# Editing an antibody Fv against a bacterial PIN-family toxin

The target was the PIN-family toxin component of a bacterial toxin-antitoxin system.

Target sequence: MRPLRVVFDTNVYISAALFGRRAETVMQLASAGQIQLITSEVILAELERKLWEKMGWSESRAQLFSDTIRGLAEIIAPEIRLDVVPDDEGDNRIVECAVAGEANLIVTFDKDLLRLKSYKMIGIITPRQLTFYGLGDE

Starting Fv, numbered sequentially along each chain: VH: QVQLQESGPGLVKPSETLSLTCTVSGFTDDYILIHWVRQAPGKGLEWLGVIDDLGHTKYNTPFTSRLTISVDTSKNQFSLKLSSVTAADTAVYYCARLDTPLGHHWGQGTLVTVSS VL: EIVLTQSPDFQSVTPKEKVTITCRASQSVGEELHWYQQKPDQSPKLLIKHASTLASGIPSRFSGSGSGTDFTLTINSLEAEDAATYYCQQGLNYPYTFGQGTKLEIK

Predicted complex (target, then binder):
């Protein structure tokens, strides 16, 4: 049986790095092989940019964090552009990665994505909801 | 351009709750961190805690039982409550963005005096 | 908790002289060390970010160096307007911490 294939919004990665709690638990599940993280270079580039532009990290520290994720995740290069959330290109890049990577779940704090509930059989949930399905403790 | 301004009562009685508001303007991004820092008269800077615009918090260890930081994004307001205050809590209180690549922004500070 | 210790606590300096202020961290903070200037009744002002990068609008007489645990702020030709208290701050991990401050006065 294959582990669940999961795409994280960039703010889920940031929350894990800064605050811990449920997002950190999900990163530990990926490290243990209990879920398969799916991401793309576009998502990682946005994460790095947010860490150094908005969180005050040095560029080298931000790159090290994204490199750690790159070592845990399957990297997807989506070939199709989507416009699921017309006013938010970052959200569209998340959905494109999830579709191209055959993800089971998108994990996010973004209310616009969460309002969809699902997209093409891909569930859209919070980190707390992921622990509700027995994938993470705390 | 991000601007921050603290507001609240300048005088608080011992054992009561100190309550401050930081009003933020120029909010342009989808993820923002606001820090609270205080400075007792003639003393150094003391970091109190941080909140993101989703409501996640981290508090400095001595304050974990007395400090609550919250956000109301509909009002562009971040709030600080410190319960059970004593004279040792007399300080200038700042809200700040400590995000160095974008430039740091500190509020003007507001003095809170704890006195009978 | 990462403790930052500045030296000296106080210095009285003649204009145009070179001033050096040190900051020592209790554990490595890499390059995540920042310097602030605070004048009486004002908010802190960022001078140096990431140990050595001059903040926007800061005069070139200010410089910073160091990494890991030992850091230095230098003012190469002190001007009267530089009379202030200077703080180092680590931005590696919460809780963020500040040095105790160095008060700089003009003779």
């Amino acid at each position: 049986m294959r582990p669940l294939r999961v795409v994280f919004d960039t703010n889920v990665y940031i929350s894990a790095a800064l605050f811990g709690r449920r997002a950190e638990t999900v990163m530990q599940l990926a490290s243990a092989g209990q879920i398969q993280l799916i991401t793309s270079e576009v998502i990682l580039a946005e994460l790095e940019r947010k860490l150094w532009e908005k969180m005050g990290w040095s560029e080298s520290r931000a790159q090290l964090f994204s490199d750690t994720i790159r070592g845990l995740a399957e990297i997807i290069a989506p070939e199709i552009r989507l416009d699921v959330v017309p006013d938010d290109e970052g959200d569209n890049r998340i959905v494109e990665c999830a579709v191209a990577g055959e993800a089971n779940l998108i994990v996010t704090f973004d209310k616009d994505l969460l309002r969809l509930k699902s997209y093409k059989m891909i569930g859209i949930i919070t980190p707390r909801q992921l622990t509700f399905y027995g994938l993470g403790d705390e | 351009q991000v601007q921050l301004q603290e507001s609240g009562p300048g005088l608080v009685k011992p054992s009561e709750t100190l309550s401050l508001t930081c009003t933020v303007s120029g909010f342009t991004d989808d993820y923002i961190l606001i820090h609270w820092v205080r400075q007792a008269p003639g003393k150094g800077l003391e970091w109190l805690g941080v909140i993101d615009d989703l409501g996640h918090t981290k508090y400095n260890t001595p304050f974990t039982s007395r400090l609550t930081i919250s956000v109301d994004t509909s009002k562009n307001q971040f709030s600080l409550k410190l319960s059970s205050v004593t004279a040792a809590d007399t300080a200038v209180y700042y809200c700040a963005r400590l995000d160095t690549p974008l430039g740091h922004h500190w509020g003007q500070g507001t003095l809170v005096t704890v006195s009978s | 908790e990462i403790v930052l210790t500045q030296s000296p606590d106080f210095q009285s300096v003649t204009p145009k002289e070179k001033v050096t202020i040190t900051c020592r961290a209790s554990q490595s903070v890499g390059e995540e060390l920042h310097w602030y200037q605070q004048k009486p009744d004002q908010s802190p002002k960022l001078l140096i970010k990431h140990a050595s990068t001059l903040a926007s609008g800061i005069p070139s007489r200010f410089s910073g160096s160091g990494s890991g645990t030992d850091f230095t702020l230098t003012i190469n030709s002190l001007e009267a307007e530089d009379a202030a208290t200077y703080y180092c701050q680590q931005g590696l991990n919460y809780p963020y911490t500040f040095g105790q401050g160095t008060k700089l006065e003009i003779k």

All structures and binding effects here came from computation, and none was measured.

## Heavy-chain V50->Y + T57->N

The thing to know about heavy-chain V50->Y + T57->N is that it was predicted to weaken the interaction greatly. Both positions lay in CDR-H2, where V50 had rested against target F19 and T57 had only grazed it. The variant could not be placed on the target with confidence, so its contacts were unknown. A tyrosine may have been too large for the space valine filled, but neither edit was tried alone. The starting Fv remained the working design, the one on which further edits were made.

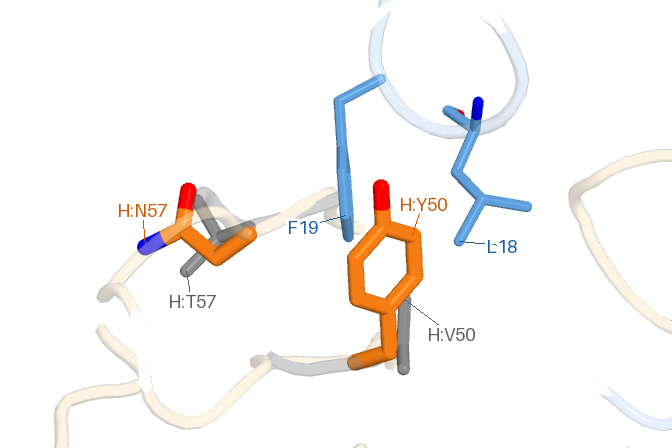
Heavy-chain V50->Y + T57->N, laid onto the earlier design's pose near target L18 and F19, with old side chains in gray, new ones in orange and target residues in blue. Dashes in these pictures mark polar contacts in a single prediction; a bond that most other predictions lack is treated as absent in the text.

## Heavy-chain H56->N + L102->N

The computed reading of heavy-chain H56->N + L102->N was probably no real difference in affinity. In CDR-H2, H56 had lain against target F19 and F109, and the smaller asparagine reached only F19. Position 102, in CDR-H3, made no lasting contact as either leucine or asparagine. The contact between position 56 and target F109 therefore seemed dispensable. Neither edit was kept.

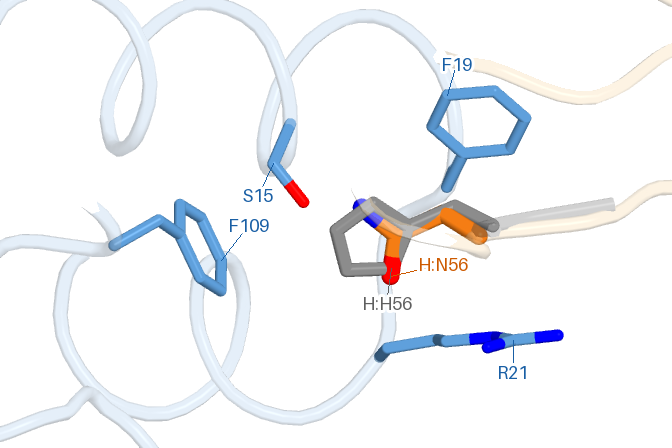
Heavy-chain H56->N with target S15, F19, R21 and F109.

## Heavy-chain L54->V

The heavy-chain L54->V variant was expected to bind about as well as the working design. This CDR-H2 residue leaned on target F109 before and after the edit. Valine is shorter than leucine but also nonpolar, which apparently sufficed beside the aromatic ring. The working design kept its leucine.

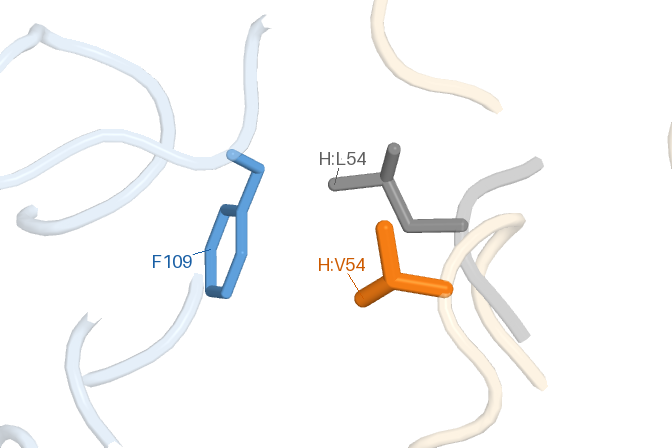
Heavy-chain L54->V beside target F109.

## Heavy-chain Y31->H + H56->W + D99->R + P101->L

The heavy-chain Y31->H + H56->W + D99->R + P101->L variant was modelled as a far weaker binder than the working design. In CDR-H1, Y31 had contacted target N11, I14 and M55, while H56 in CDR-H2 had met target F19 and F109. In CDR-H3, D99 had lain against target K54 and M55, and P101 against target W52 and E53.

No reliable arrangement of the new complex emerged. The edits altered size, charge or backbone freedom across all three heavy-chain loops, so the loss could not be assigned to any one of them. All were dropped.

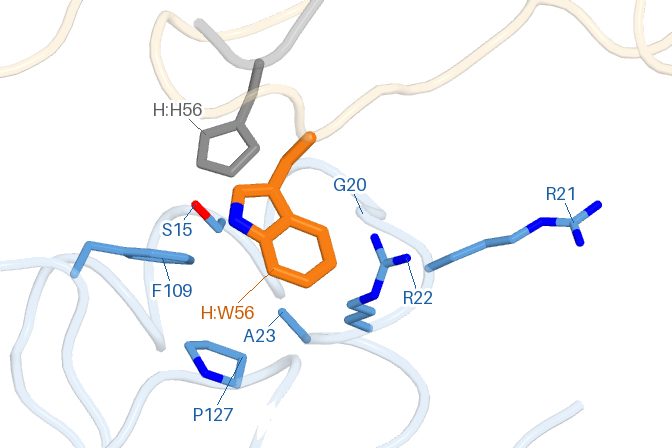
Heavy-chain H56->W among target residues including S15, R21 and F109.

## Light-chain E31->I

Scoring of light-chain E31->I placed it above the working design in predicted binding. The CDR-L1 glutamate had rested on target S58 and hydrogen-bonded to target S60. Isoleucine kept the S58 contact and gave up the hydrogen bond.

The contacts alone did not explain the gain. One possibility was that the bond had been worth less than the cost of drawing a charged group partly out of water, a cost isoleucine avoids. The edit entered the working design.

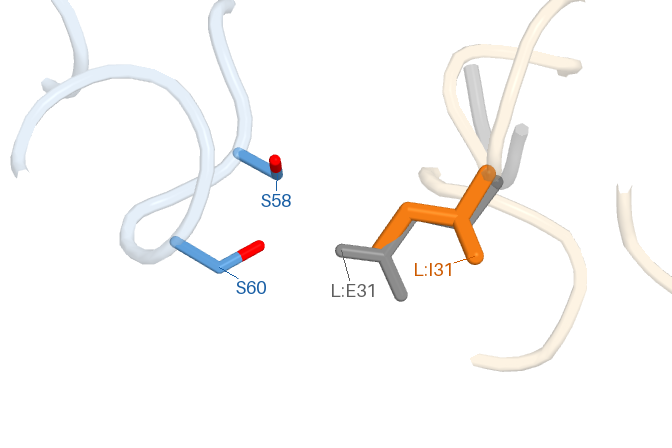
Light-chain E31->I with target S58 and S60.

## Heavy-chain D29->Q + K58->Y + T100->R + light-chain E32->W

The main point about heavy-chain D29->Q + K58->Y + T100->R + light-chain E32->W was that it sharply weakened the predicted interaction. Heavy-chain D29 had contacted target K54, heavy-chain K58 had lain on target F19, and heavy-chain T100 had brushed target E53 and G56. Light-chain E32, in CDR-L1, had hydrogen-bonded to the backbone and side chain of target S58 while resting against target R61.

The variant's position on the target was uncertain. Tryptophan cannot accept hydrogen bonds as a carboxylate does, which made the light-chain edit a plausible cause, although this design did not isolate it. The working design was unchanged.

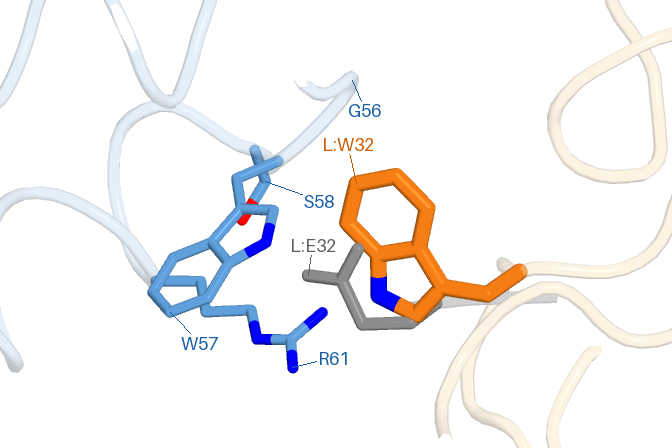
Light-chain E32->W with target G56, W57, S58 and R61.

## Heavy-chain H104->D

For heavy-chain H104->D, the prediction was probably no real change in affinity. Neither residue at this CDR-H3 position engaged the target steadily. Elsewhere, heavy-chain D30 gained a salt bridge to target K54, without an evident benefit overall. The edit was not carried forward.

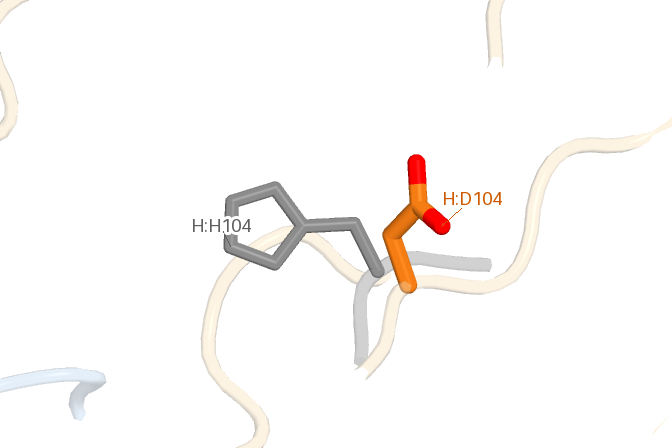
Heavy-chain H104->D, with no target residue near enough to be drawn.

## Light-chain E32->Y

The light-chain E32->Y variant was expected to bind much less tightly than the working design. It replaced the glutamate that had hydrogen-bonded to target S58 and lain against target R61, and no trustworthy model of the new contacts resulted.

Here the loss belonged to a single edit. A compact, negatively charged acceptor probably suited the serine's hydrogen-bond donors and the nearby arginine, whereas a bulky neutral ring could not reproduce that fit. The glutamate stayed.

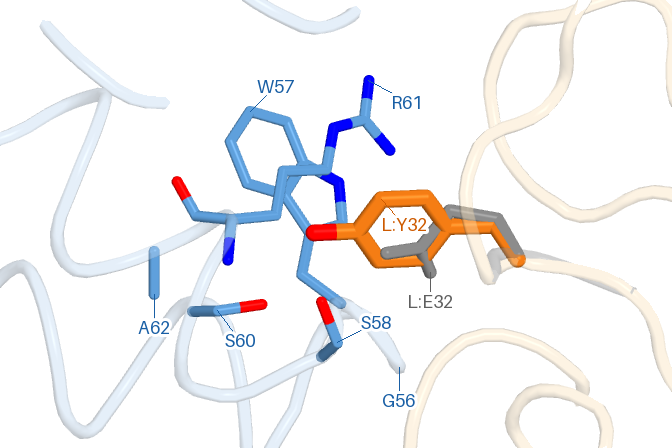
Light-chain E32->Y, laid onto the earlier design's pose near target residues including W57, S58 and R61.

## Heavy-chain R97->S

The heavy-chain R97->S variant was a weaker predicted binder than the working design. At the base of CDR-H3, neither arginine nor serine held a steady contact with the target, and the backbone of light-chain G91 even gained a hydrogen bond to target R61. The contacts thus left the loss unexplained, though the arginine may have supported the shape of its loop. It was retained.

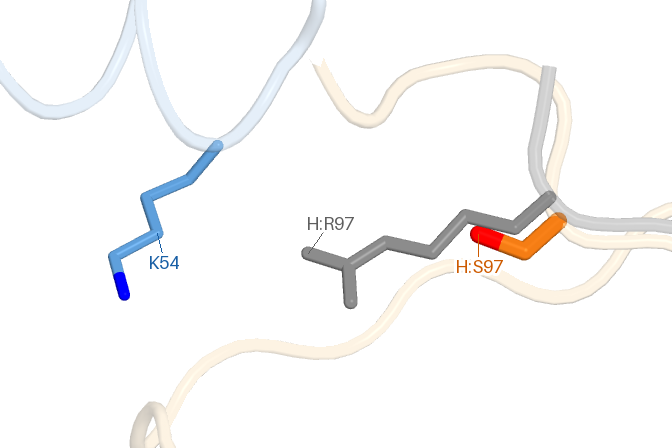
Heavy-chain R97->S with target K54.

## Heavy-chain L33->F

Scoring put heavy-chain L33->F below the working design in predicted affinity. The CDR-H1 leucine had nestled against the nonpolar target residues L18, F19 and M55. Phenylalanine touched the same residues, and heavy-chain T100 gained a hydrogen bond to the backbone of target G56.

With no contact lost, the likelier explanation was shape: a branched side chain may have fitted this patch better than a larger, flat ring. The edit was set aside.

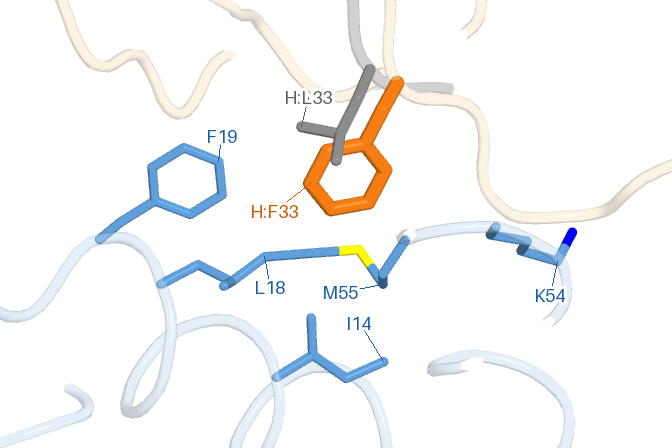
Heavy-chain L33->F with target I14, L18, F19, K54 and M55.

## Heavy-chain D99->V + P101->G + L102->H + light-chain G91->Q

The thing to know about heavy-chain D99->V + P101->G + L102->H + light-chain G91->Q is that it strengthened the modelled interaction. In CDR-H3, P101 had simply rested on target E53, whereas G101 formed backbone-to-backbone hydrogen bonds with target W52 and E53. Heavy-chain L102 had made no lasting contact, but H102 lay against those same target residues and hydrogen-bonded to E53.

Heavy-chain D99 had pressed against target K54 and M55, while its valine replacement only skimmed target M55 and G56. In CDR-L3, G91 had grazed target R61, and glutamine extended that faint contact to target M55 and G56. Light-chain E32 also settled against target S58, and light-chain L92 against target R61.

Unlike proline, glycine has a backbone NH and considerable freedom, which may have let the loop pair with the target and position the histidine. The edits came together, however, so none earned separate credit. All joined the working design.

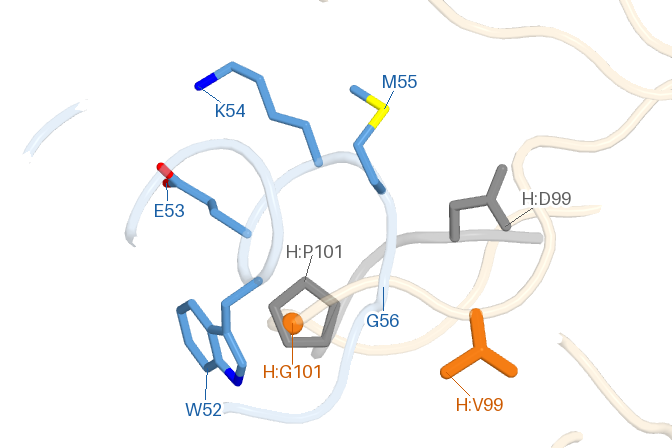
Heavy-chain D99->V + P101->G with target W52, E53, K54, M55 and G56.

## Heavy-chain D29->E + V99->H + light-chain E32->H + Y94->F

The computed verdict on heavy-chain D29->E + V99->H + light-chain E32->H + Y94->F was probably a large loss in affinity. Heavy-chain D29 had contacted target K54, and heavy-chain V99 had skimmed target M55 and G56. Light-chain E32 had engaged target S58 and R61, and light-chain Y94 had leaned on target L18.

The variant found no dependable placement. Losing the light-chain glutamate was again a reasonable suspect, given the result with tyrosine there, but the other edits could have contributed. None was kept.

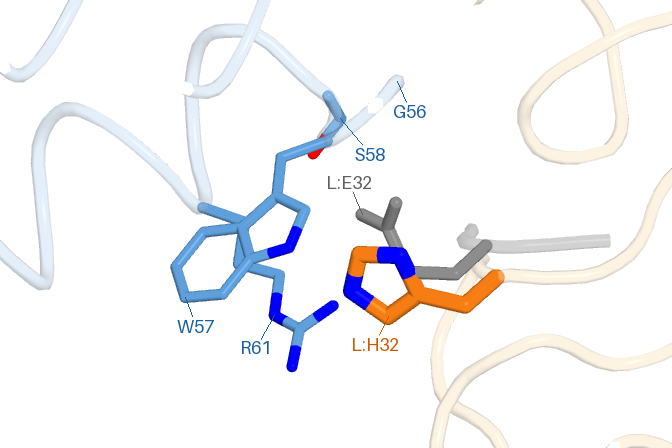
Light-chain E32->H, laid onto the earlier design's pose near target G56, W57, S58 and R61.

## Heavy-chain T57->E + light-chain Y94->T

The heavy-chain T57->E + light-chain Y94->T variant was expected to bind more tightly than the working design. Heavy-chain position 57 kept its backbone hydrogen bond to target R21. In CDR-L3, threonine scarcely reached target L18, against which tyrosine had rested.

Elsewhere, heavy-chain Y31 traded target M55 for K54, heavy-chain L54 gained contact with target N11, and light-chain Q91 gained a hydrogen bond to the backbone of target M55. A negative charge near target R21 may have helped, although no salt bridge appeared, or the smaller threonine may have let the interface resettle. The edits were not separated, and both were carried forward.

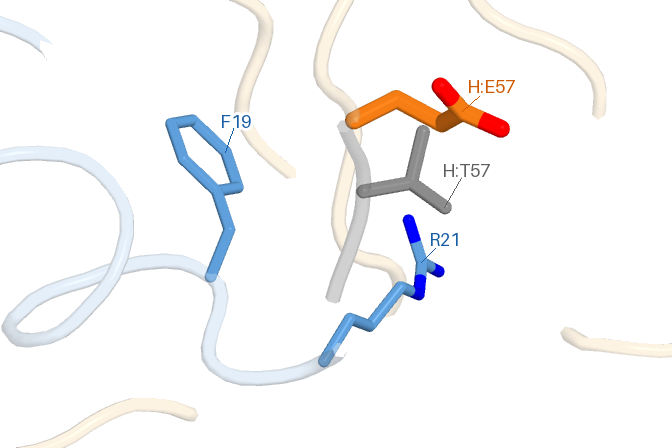
Heavy-chain T57->E with target F19 and R21.

## Heavy-chain G101->L

The heavy-chain G101->L variant was essentially no different from the working design in predicted binding. Leucine kept the backbone hydrogen bond with target E53, lost the one with target W52, and lay against both residues. Heavy-chain Y31 shifted from target K54 back to M55, heavy-chain V50 lost target F19, and heavy-chain H102 lost target W52.

These changes apparently balanced, suggesting that glycine's flexibility was not essential. Both residues offer the backbone NH that proline lacks. The working design kept glycine.

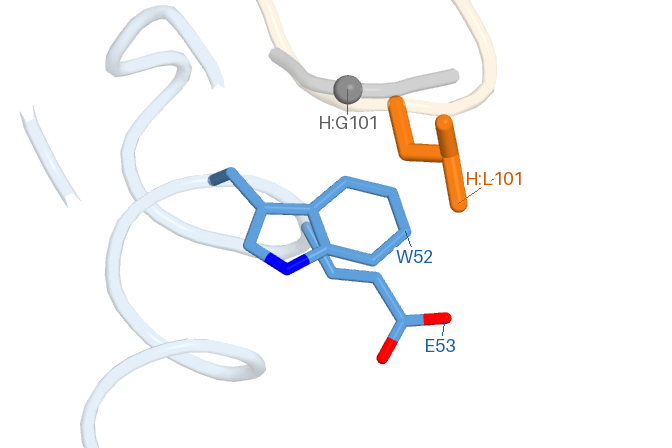
Heavy-chain G101->L with target W52 and E53.

## Heavy-chain K58->L

Scoring of heavy-chain K58->L left its predicted binding about level with the working design. The CDR-H2 lysine had lain along target F19 and hydrogen-bonded to the backbone of target L18. Leucine preserved only the F19 contact, suggesting that a hydrocarbon surface was enough and the charged tip added little. The edit was not adopted.

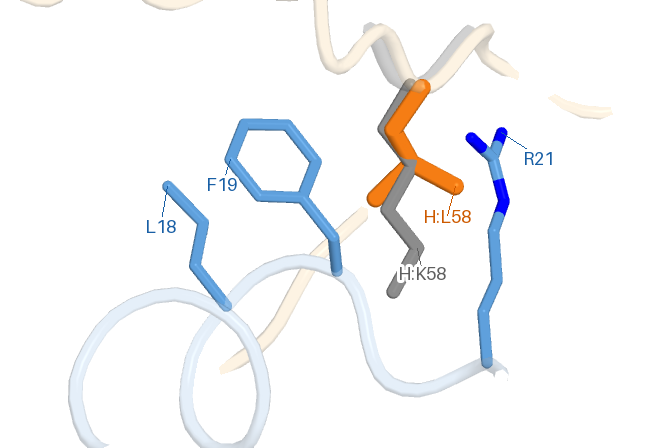
Heavy-chain K58->L with target L18, F19 and R21.

## The resulting design

The best design combined heavy-chain T57->E + D99->V + P101->G + L102->H with light-chain E31->I + G91->Q + Y94->T. Its predicted binding ranked far above that of the starting Fv, and its interface was modelled with confidence.

Final sequence: VH: QVQLQESGPGLVKPSETLSLTCTVSGFTDDYILIHWVRQAPGKGLEWLGVIDDLGHEKYNTPFTSRLTISVDTSKNQFSLKLSSVTAADTAVYYCARLVTGHGHHWGQGTLVTVSS VL: EIVLTQSPDFQSVTPKEKVTITCRASQSVGIELHWYQQKPDQSPKLLIKHASTLASGIPSRFSGSGSGTDFTLTINSLEAEDAATYYCQQQLNTPYTFGQGTKLEIK

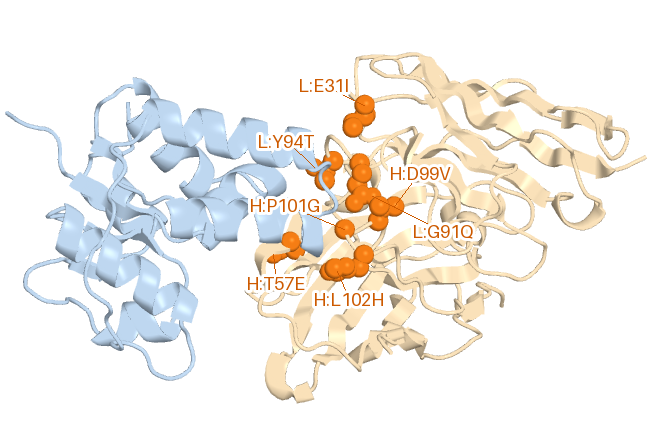
The whole final complex, with the target in pale blue, the binder in pale orange and side chains that differ from the start as orange spheres.

## What the target wanted from a binder

The predictions most clearly favored glutamate at light-chain 32, hydrogen-bonded to target S58 beside R61. Next door, at light-chain 31, they preferred isoleucine to glutamate. At the nonpolar patch of target L18, F19 and M55, they favored leucine over phenylalanine at heavy-chain 33. CDR-H2 covered target F19 and F109 more forgivingly, accepting valine at 54, asparagine at 56 and leucine at 58.

Along target W52 and E53, the favored designs had a residue able to pair through its backbone at heavy-chain 101, either glycine or leucine, and histidine at 102. That arrangement was supported only in combination with heavy-chain V99 and light-chain Q91, just as heavy-chain E57 and light-chain T94 were supported only as a pair. Acidic heavy-chain D29 and D30 formed salt bridges with target K54 and R49 in the final model, though neither was edited alone.

The predictions argued against aromatic replacements for light-chain E32, a larger ring at heavy-chain 33, and serine in place of heavy-chain R97, despite that arginine's lack of steady contact. Tyrosine at heavy-chain 50 and arginine or histidine at heavy-chain 99 also warranted caution, on weaker evidence, since they appeared only alongside other edits in designs predicted to bind far less well.